# A nanobody interface with an Actinomycetes BON domain-containing protein

## The starting interface

The starting design is a 124-residue nanobody that sits against the strands and adjoining loops of its target, a BON domain-containing protein from Actinomycetes. All structures and binding effects described here are computed, not measured in the laboratory.

Target sequence: MTGYLIRVGGHLDDHWSARLDGFAITRQADGTSTLCGPVRDQAELHGVLAGLRDIGATLVELRRLDTDP

Starting design: QVQLVESGGGLVQPGGSLRLSCVASGFTDPDLTIPLMGWFRQAPGKEREGLSLITIGRRAGTSYSDSVKGRFTISRDNAKNTVYLQMNSLKPEDTAVYYCVAYALLSRRLYKYWGQGTQVTVSS

This is the structural model for those sequences.
């Protein structure tokens, strides 16, 4: 179980937020959207990324959230 | 300067329950958000282990590690900026220092904050 931050180009509408259940979505002033949420394993991560690809979202940043103190 | 303060730790018998609380404060920038909070623990001589994460915001999601799934429940009170960890069916191997974590977002920058930890001891 690991937290991830995913940033995509454009602003995601409310329809896509239902498909990304479990992620907090923040629309940024620069026109990007930041998704932040827990991911159980690599298969779930790739499923989220594939969903974003399928709607044509441009992946800008993918970051595994650091657990170091 | 976000600060996280844990409470609710202590000594408990195997099979017992504890409820941890984590209060977030020190929000000096109105544009700062905390999309994700959670709980980690660290037993002596072991690496820090992620236990549970919860999204803070309009659409709450939760996740648990396999070691605590079904026994621990994460919840939140957004009005009090507080996250809880209900720990049931505690085992001696749950003995650790429990840390609250917050991932804050400000102007696309991600900041990580940790509490100082609260000791949980499950003794048989």
């Amino acid at each position: 179980m690991t937290g991830y931050l995913i940033r995509v180009g454009g602003h995601l509408d409310d329809h896509w937020s239902a498909r990304l259940d479990g992620f907090a979505i923040t629309r940024q002033a620069d026109g990007t959207s930041t998704l932040c949420g827990p991911v159980r394993d690599q298969a779930e991560l790739h499923g989220v990324l594939a969903g974003l690809r399928d709607i044509g979202a441009t992946l800008v940043e993918l970051r595994r959230l650091d657990t170091d103190p | 300067q976000v600060q996280l303060v844990e409470s609710g730790g202590g000594l408990v018998q195997p099979g017992g329950s504890l409820r941890l609380s984590c209060v977030a404060s020190g929000f000096t920038d109105p544009d700062l958000t905390i999309p994700l909070m959670g709980w980690f623990r660290q037993a002596p001589g072991k690496e820090r282990e992620g236990l549970s994460l919860i999204t803070i915001g309009r659409r709450a999601g939760t996740s648990y590690s396999d070691s605590v799934k079904g026994r621990f429940t994460i919840s939140r009170d957004n009005a009090k900026n507080t996250v809880y960890l209900q720990m049931n069916s505690l085992k001696p191997e749950d003995t650790a220092v429990y840390y609250c974590v917050a991932y804050a977002l400000l102007s696309r920058r991600l900041y990580k904050y940790w509490g100082q930890g609260t000791q949980v001891t499950v003794s048989s």

Residues are numbered sequentially along each chain, without an antibody numbering scheme. In CDR1, Pro35 and Leu36 rest on target Cys36 and Gly37. In CDR2, Leu53 meets target Met1 and Pro38, Thr55 lies against target Gly22 and Phe23, and Arg58 forms a salt bridge with target Asp14. CDR3 places Tyr103, Leu105 and Leu110 on a target surface that includes Leu5, Thr34 and Leu65, while framework residues reach both ends of the target chain.

Each round edits the best design so far, called the reference.

## CDR3 and CDR2

Round 1 applies I56F+S107G+K112R, and predicted affinity for the target improves. In CDR3, Arg112 keeps the lysine's hydrogen bonds to the backbone of target Asp66 and Asp68, adding packing and a salt bridge with Asp66. Gly107 makes a backbone hydrogen bond to target Gln28, which serine only grazed, while CDR2 Phe56 stays as marginal as isoleucine. Elsewhere, binder Arg59 gains contact with target Asp21, and binder Arg108 loses its salt bridge to target Asp30. No single edit can be credited, and all three enter the reference.

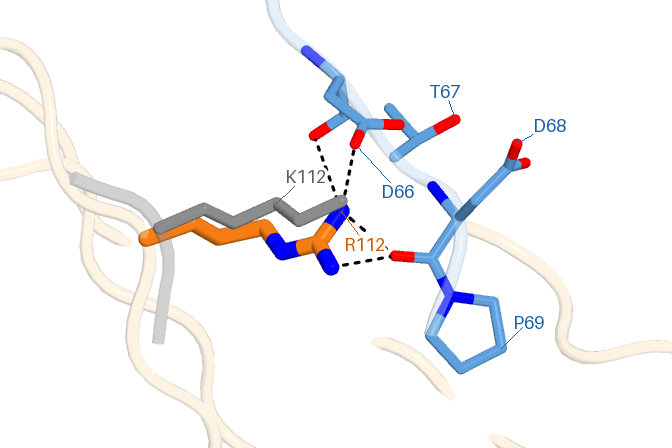
K112R, with the old side chain in gray, the new one in orange, and target Asp66, Thr67, Asp68 and Pro69 in blue. Throughout, dashed lines are the polar contacts of just the one model drawn; the description keeps to bonds found in a majority of the models.

Round 2 tests T55Y, which is predicted to bind far worse than the reference. Threonine at this CDR2 position fits against target Gly22, whereas the tyrosine variant cannot be placed reliably. The likely inference is that an aromatic ring has no room so near the target backbone. Thr55 stays.

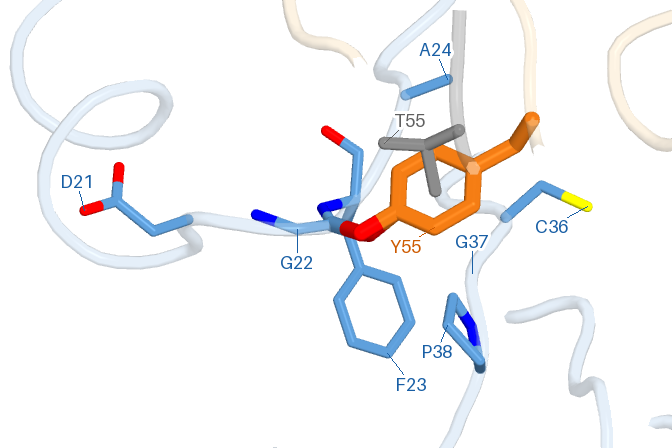
T55Y beside target Gly22, Phe23, Cys36 and Pro38.

With L105I applied in round 3, computed binding is essentially maintained. Both isomers contact target Thr34 from CDR3, and isoleucine also reaches target Leu5. However, binder Leu110 leaves that same leucine and binder Gly107 loses its hydrogen bond, so gains and losses may cancel. The reference keeps Leu105.

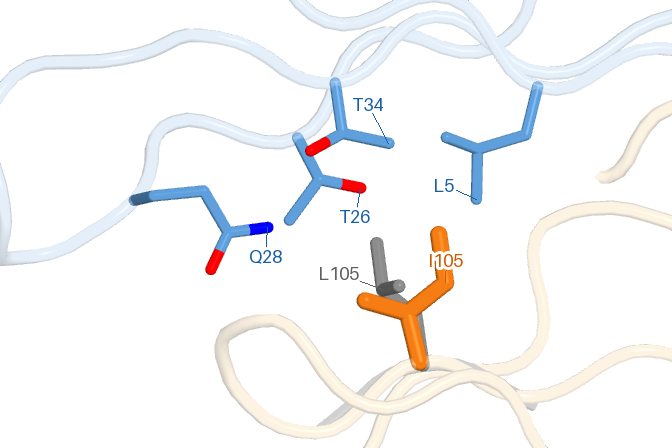
L105I with target Leu5, Thr26, Gln28 and Thr34.

For A60L, in round 4, the model expects binding to fall. Alanine at this CDR2 position has no stable target contact, and leucine merely brushes target Gly22. The contacts do not explain the decline, and the edit is dropped.

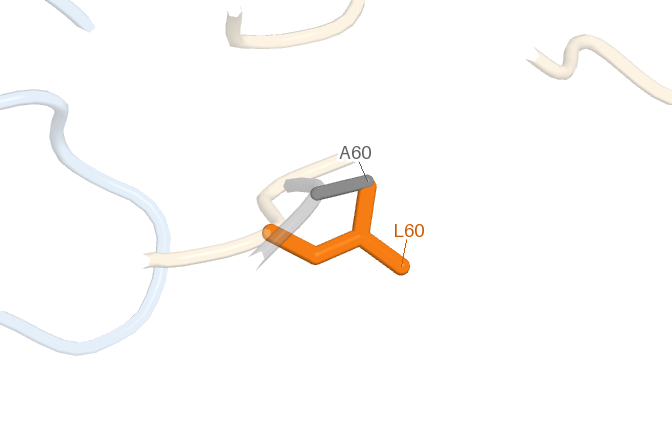
A60L, with no target residue near enough to be drawn.

In round 5, F56V yields a binder predicted to be about equivalent to the reference, which retains Phe56. Valine, like phenylalanine and isoleucine before it, only skims target Ala24. Although binder Arg59 loses contact with target Asp21, the size of this hydrophobic side chain seems to matter little.

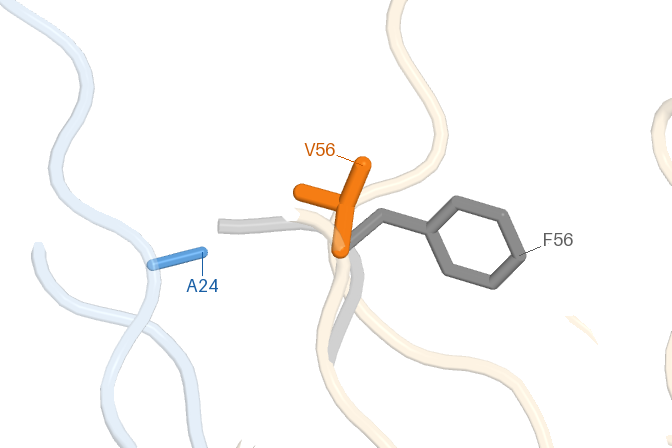
F56V next to target Ala24.

Round 6 introduces G107N, and predicted affinity worsens. The backbone hydrogen bond to target Gln28 disappears, and asparagine finds no lasting partner. Binder Arg108 recovers its salt bridge to target Asp30, evidently without compensating. Glycine, which is kept, may allow a CDR3 conformation that serine and asparagine adopt less readily.

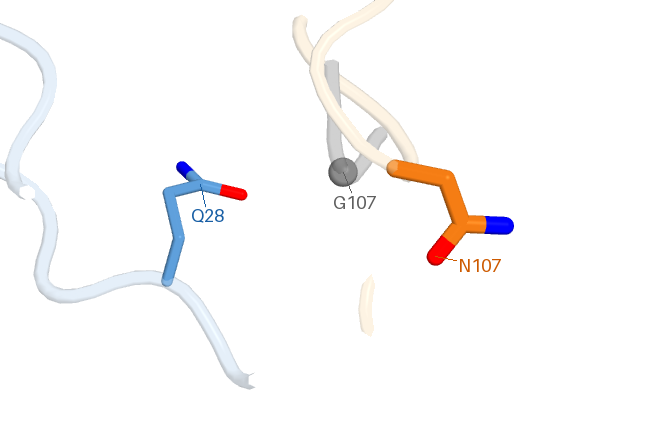
G107N next to target Gln28.

Relative to the reference, T62E in round 7 is expected to bind about the same. Threonine lies at the CDR2 fringe, in faint contact with target Pro38 and Arg40. Glutamate forms no salt bridge with that arginine, so the added charge appears to go unused, and the edit is not retained.

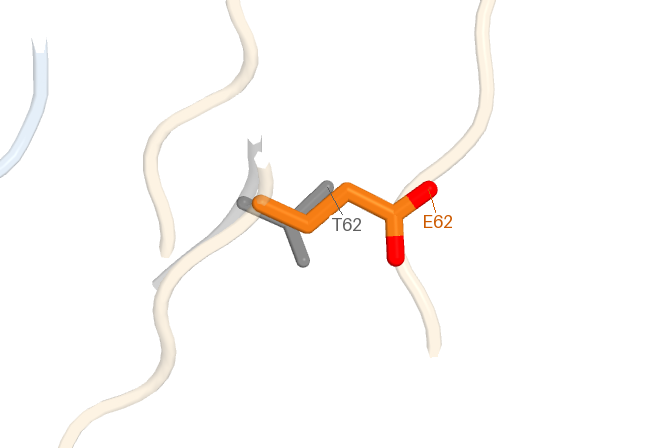
T62E, with no target residue within drawing distance.

With R108Q in round 8, modelled binding is again roughly unchanged. The CDR3 arginine lies against target Arg7, bringing like charges together, while glutamine instead hydrogen-bonds to target Asp30. Relief from repulsion may be offset by the lost packing. Arg108 remains.

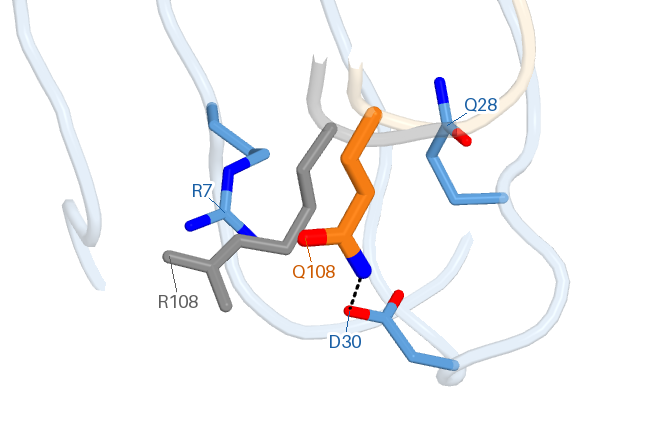
R108Q among target Arg7, Gln28 and Asp30.

## The surface around target Gly22 and Gly37

For T55S, in round 9, the model expects binding to rise. Removing threonine's methyl group turns a packing contact with target Gly22 into a hydrogen bond to its backbone, plausibly because the smaller residue can orient its hydroxyl more freely. Binder Leu53 and Arg58 gain contacts with target Thr2 and Trp16, respectively, although binder Arg112 loses its salt bridge. Ser55 joins the reference.

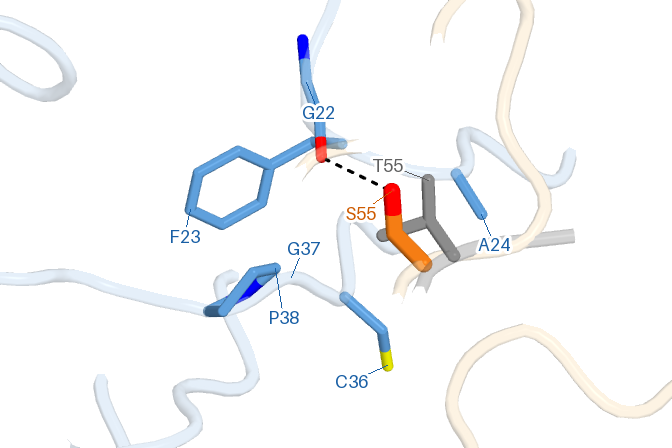
T55S facing target Gly22, Phe23, Ala24 and Gly37.

In round 10, S55I yields a far looser binder in the prediction and is discarded. Isoleucine lacks the hydroxyl that bonds to target Gly22, and no dependable binding arrangement emerges. Together with the tyrosine result, this suggests a cramped site suited to a small polar residue.

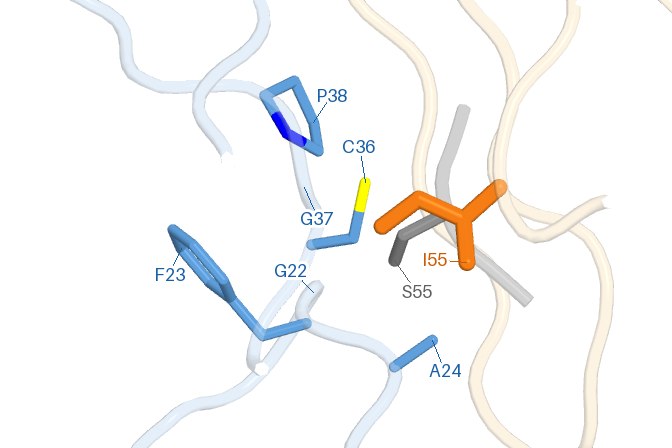
S55I facing target Gly22, Phe23, Cys36 and Pro38.

Round 11 makes L36T in CDR1, and predicted affinity worsens sharply. Leucine rests on target Gly37, whereas threonine hardly reaches it or target Cys36. Binder Leu53, Arg58 and Ser63 also lose contacts. A hydroxyl may be costly to bury here without a partner, and the reference keeps Leu36.

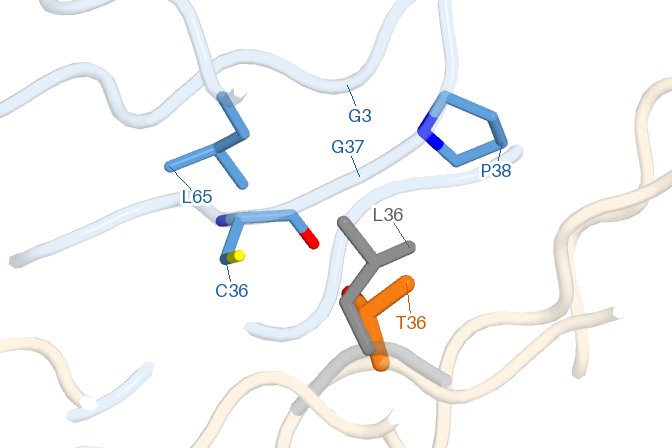
L36T near target Cys36, Gly37 and Leu65.

Round 12 combines S55W+R58H+L105Y, which is predicted to bind far worse than the reference and is set aside. The edits replace Ser55, bonded to target Gly22; Arg58, engaged with target Asp14, Trp16 and Asp21; and Leu105, seated on target Thr26 and Thr34. The variant has no trustworthy placement. Crowding by tryptophan would fit the other results at position 55, but the three effects cannot be separated.

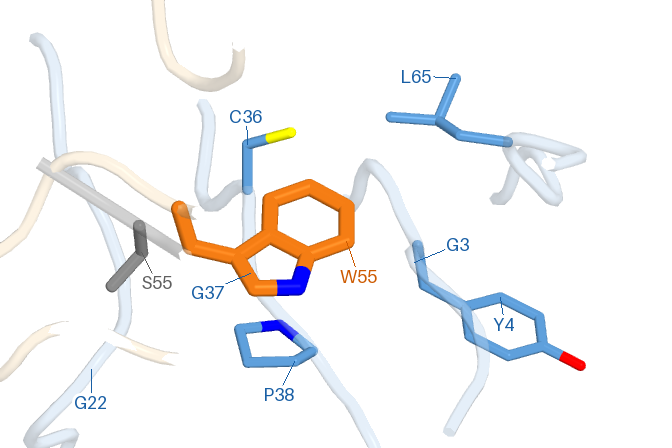
S55W with target Gly22, Cys36, Gly37, Pro38 and Leu65.

With L36V applied in round 13, predicted binding is enhanced, and the variant becomes the reference. Valine exchanges leucine's contact with target Gly37 for packing against target Cys36 and Leu65. Binder Phe40 gains contacts with target Met1 and Thr67, though binder Leu110 leaves target Leu65. Valine and threonine have nearly the same shape, so their opposite outcomes suggest that a shorter side chain helps here only if it is nonpolar.

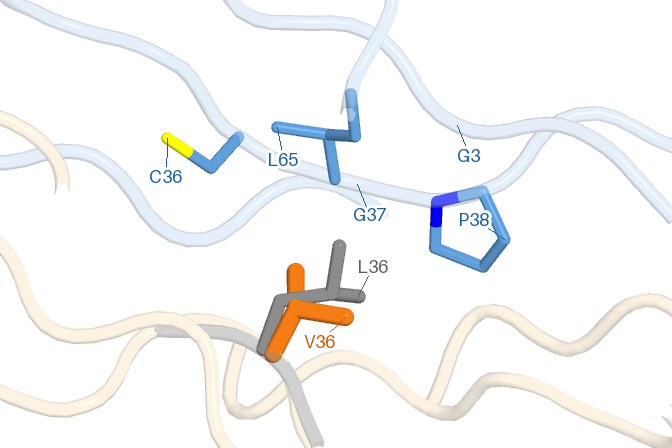
L36V near target Gly3, Cys36, Gly37 and Leu65.

## CDR2 and the region around target Asp21

For G61L, in round 14, the model expects binding to fall. Glycine makes only glancing contact, whereas leucine presses against target Gly22, Phe23 and Pro38. Meanwhile, binder Phe40 and Arg58 lose packing with target Met1 and Asp21, respectively. The added bulk may displace CDR2 or restrict its backbone, at a cost exceeding the value of the new contacts. Gly61 stays.

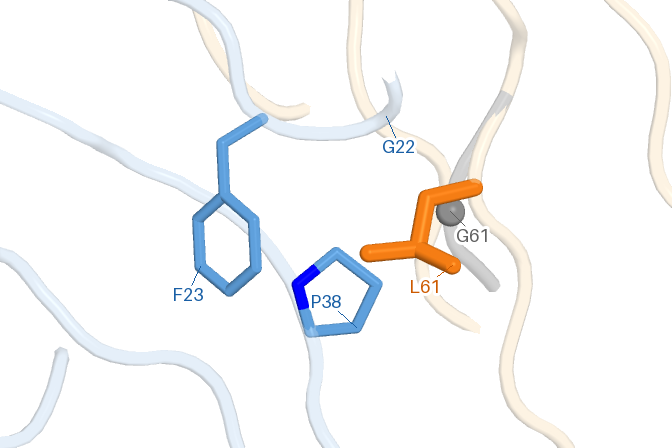
G61L beside target Gly22, Phe23 and Pro38.

In round 15, R58L yields a binder computed to be looser, and it is not adopted. Leucine preserves packing and a backbone-to-backbone hydrogen bond with target Asp21. It gives up the salt bridge to that residue, the contact with target Trp16 and the hydrogen bond to the backbone of target Asp14. Arginine's reach and charge probably both contribute.

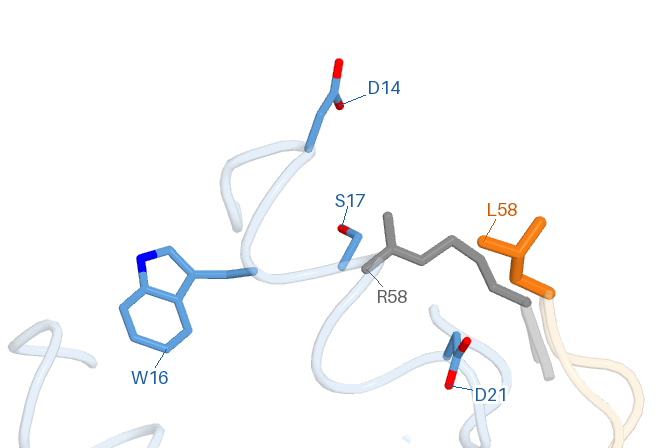
R58L among target Asp14, Trp16, Ser17 and Asp21.

Round 16 tries R58W, and predicted affinity worsens greatly, so Arg58 is retained. The variant cannot be positioned with confidence, leaving its contacts unknown. A rigid, uncharged indole cannot reproduce arginine's salt bridge with target Asp21, and it may be harder to accommodate than leucine.

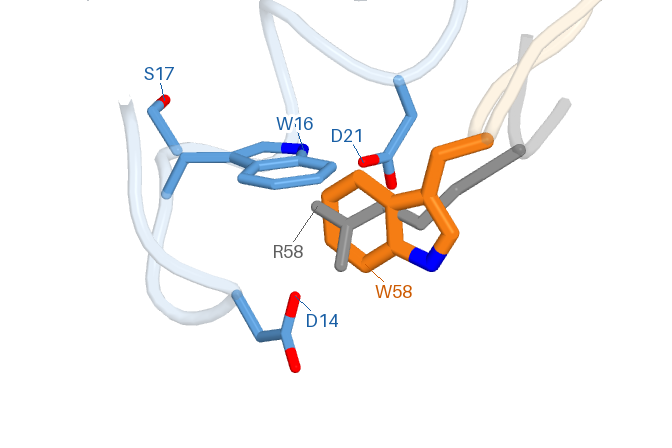
R58W laid onto the earlier design's pose, with target Asp14, Trp16, Ser17 and Asp21.

## The whole interface

The best design is the reference from round 13, carrying L36V+T55S+I56F+S107G+K112R. It is predicted to bind far better than the starting design, and its interface is modelled with confidence.

Final design: QVQLVESGGGLVQPGGSLRLSCVASGFTDPDLTIPVMGWFRQAPGKEREGLSLISFGRRAGTSYSDSVKGRFTISRDNAKNTVYLQMNSLKPEDTAVYYCVAYALLGRRLYRYWGQGTQVTVSS

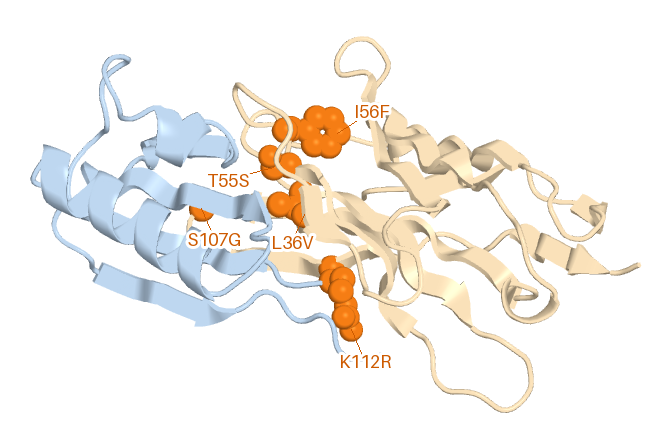
The final complex, with the target in pale blue, the binder in pale orange, and side chains that differ from the start as orange spheres.

The predictions favor a binder with compact, nonpolar Val36 against target Cys36 and Leu65, small Ser55 bonded to the backbone of target Gly22, and long, cationic Arg58 spanning target Asp14, Trp16 and Asp21. In CDR3, they favor Gly107 beside target Gln28 and accept leucine or isoleucine at position 105. Binder Tyr103 and Arg112 hold the target's tail around Asp66, although neither is tested alone. Binder positions 56, 62 and 108 tolerate the alternatives tried. The predictions argue against bulk at binder position 55, polarity at 36, hydrophobic replacements at 58, leucine at 60 or 61, and asparagine at 107.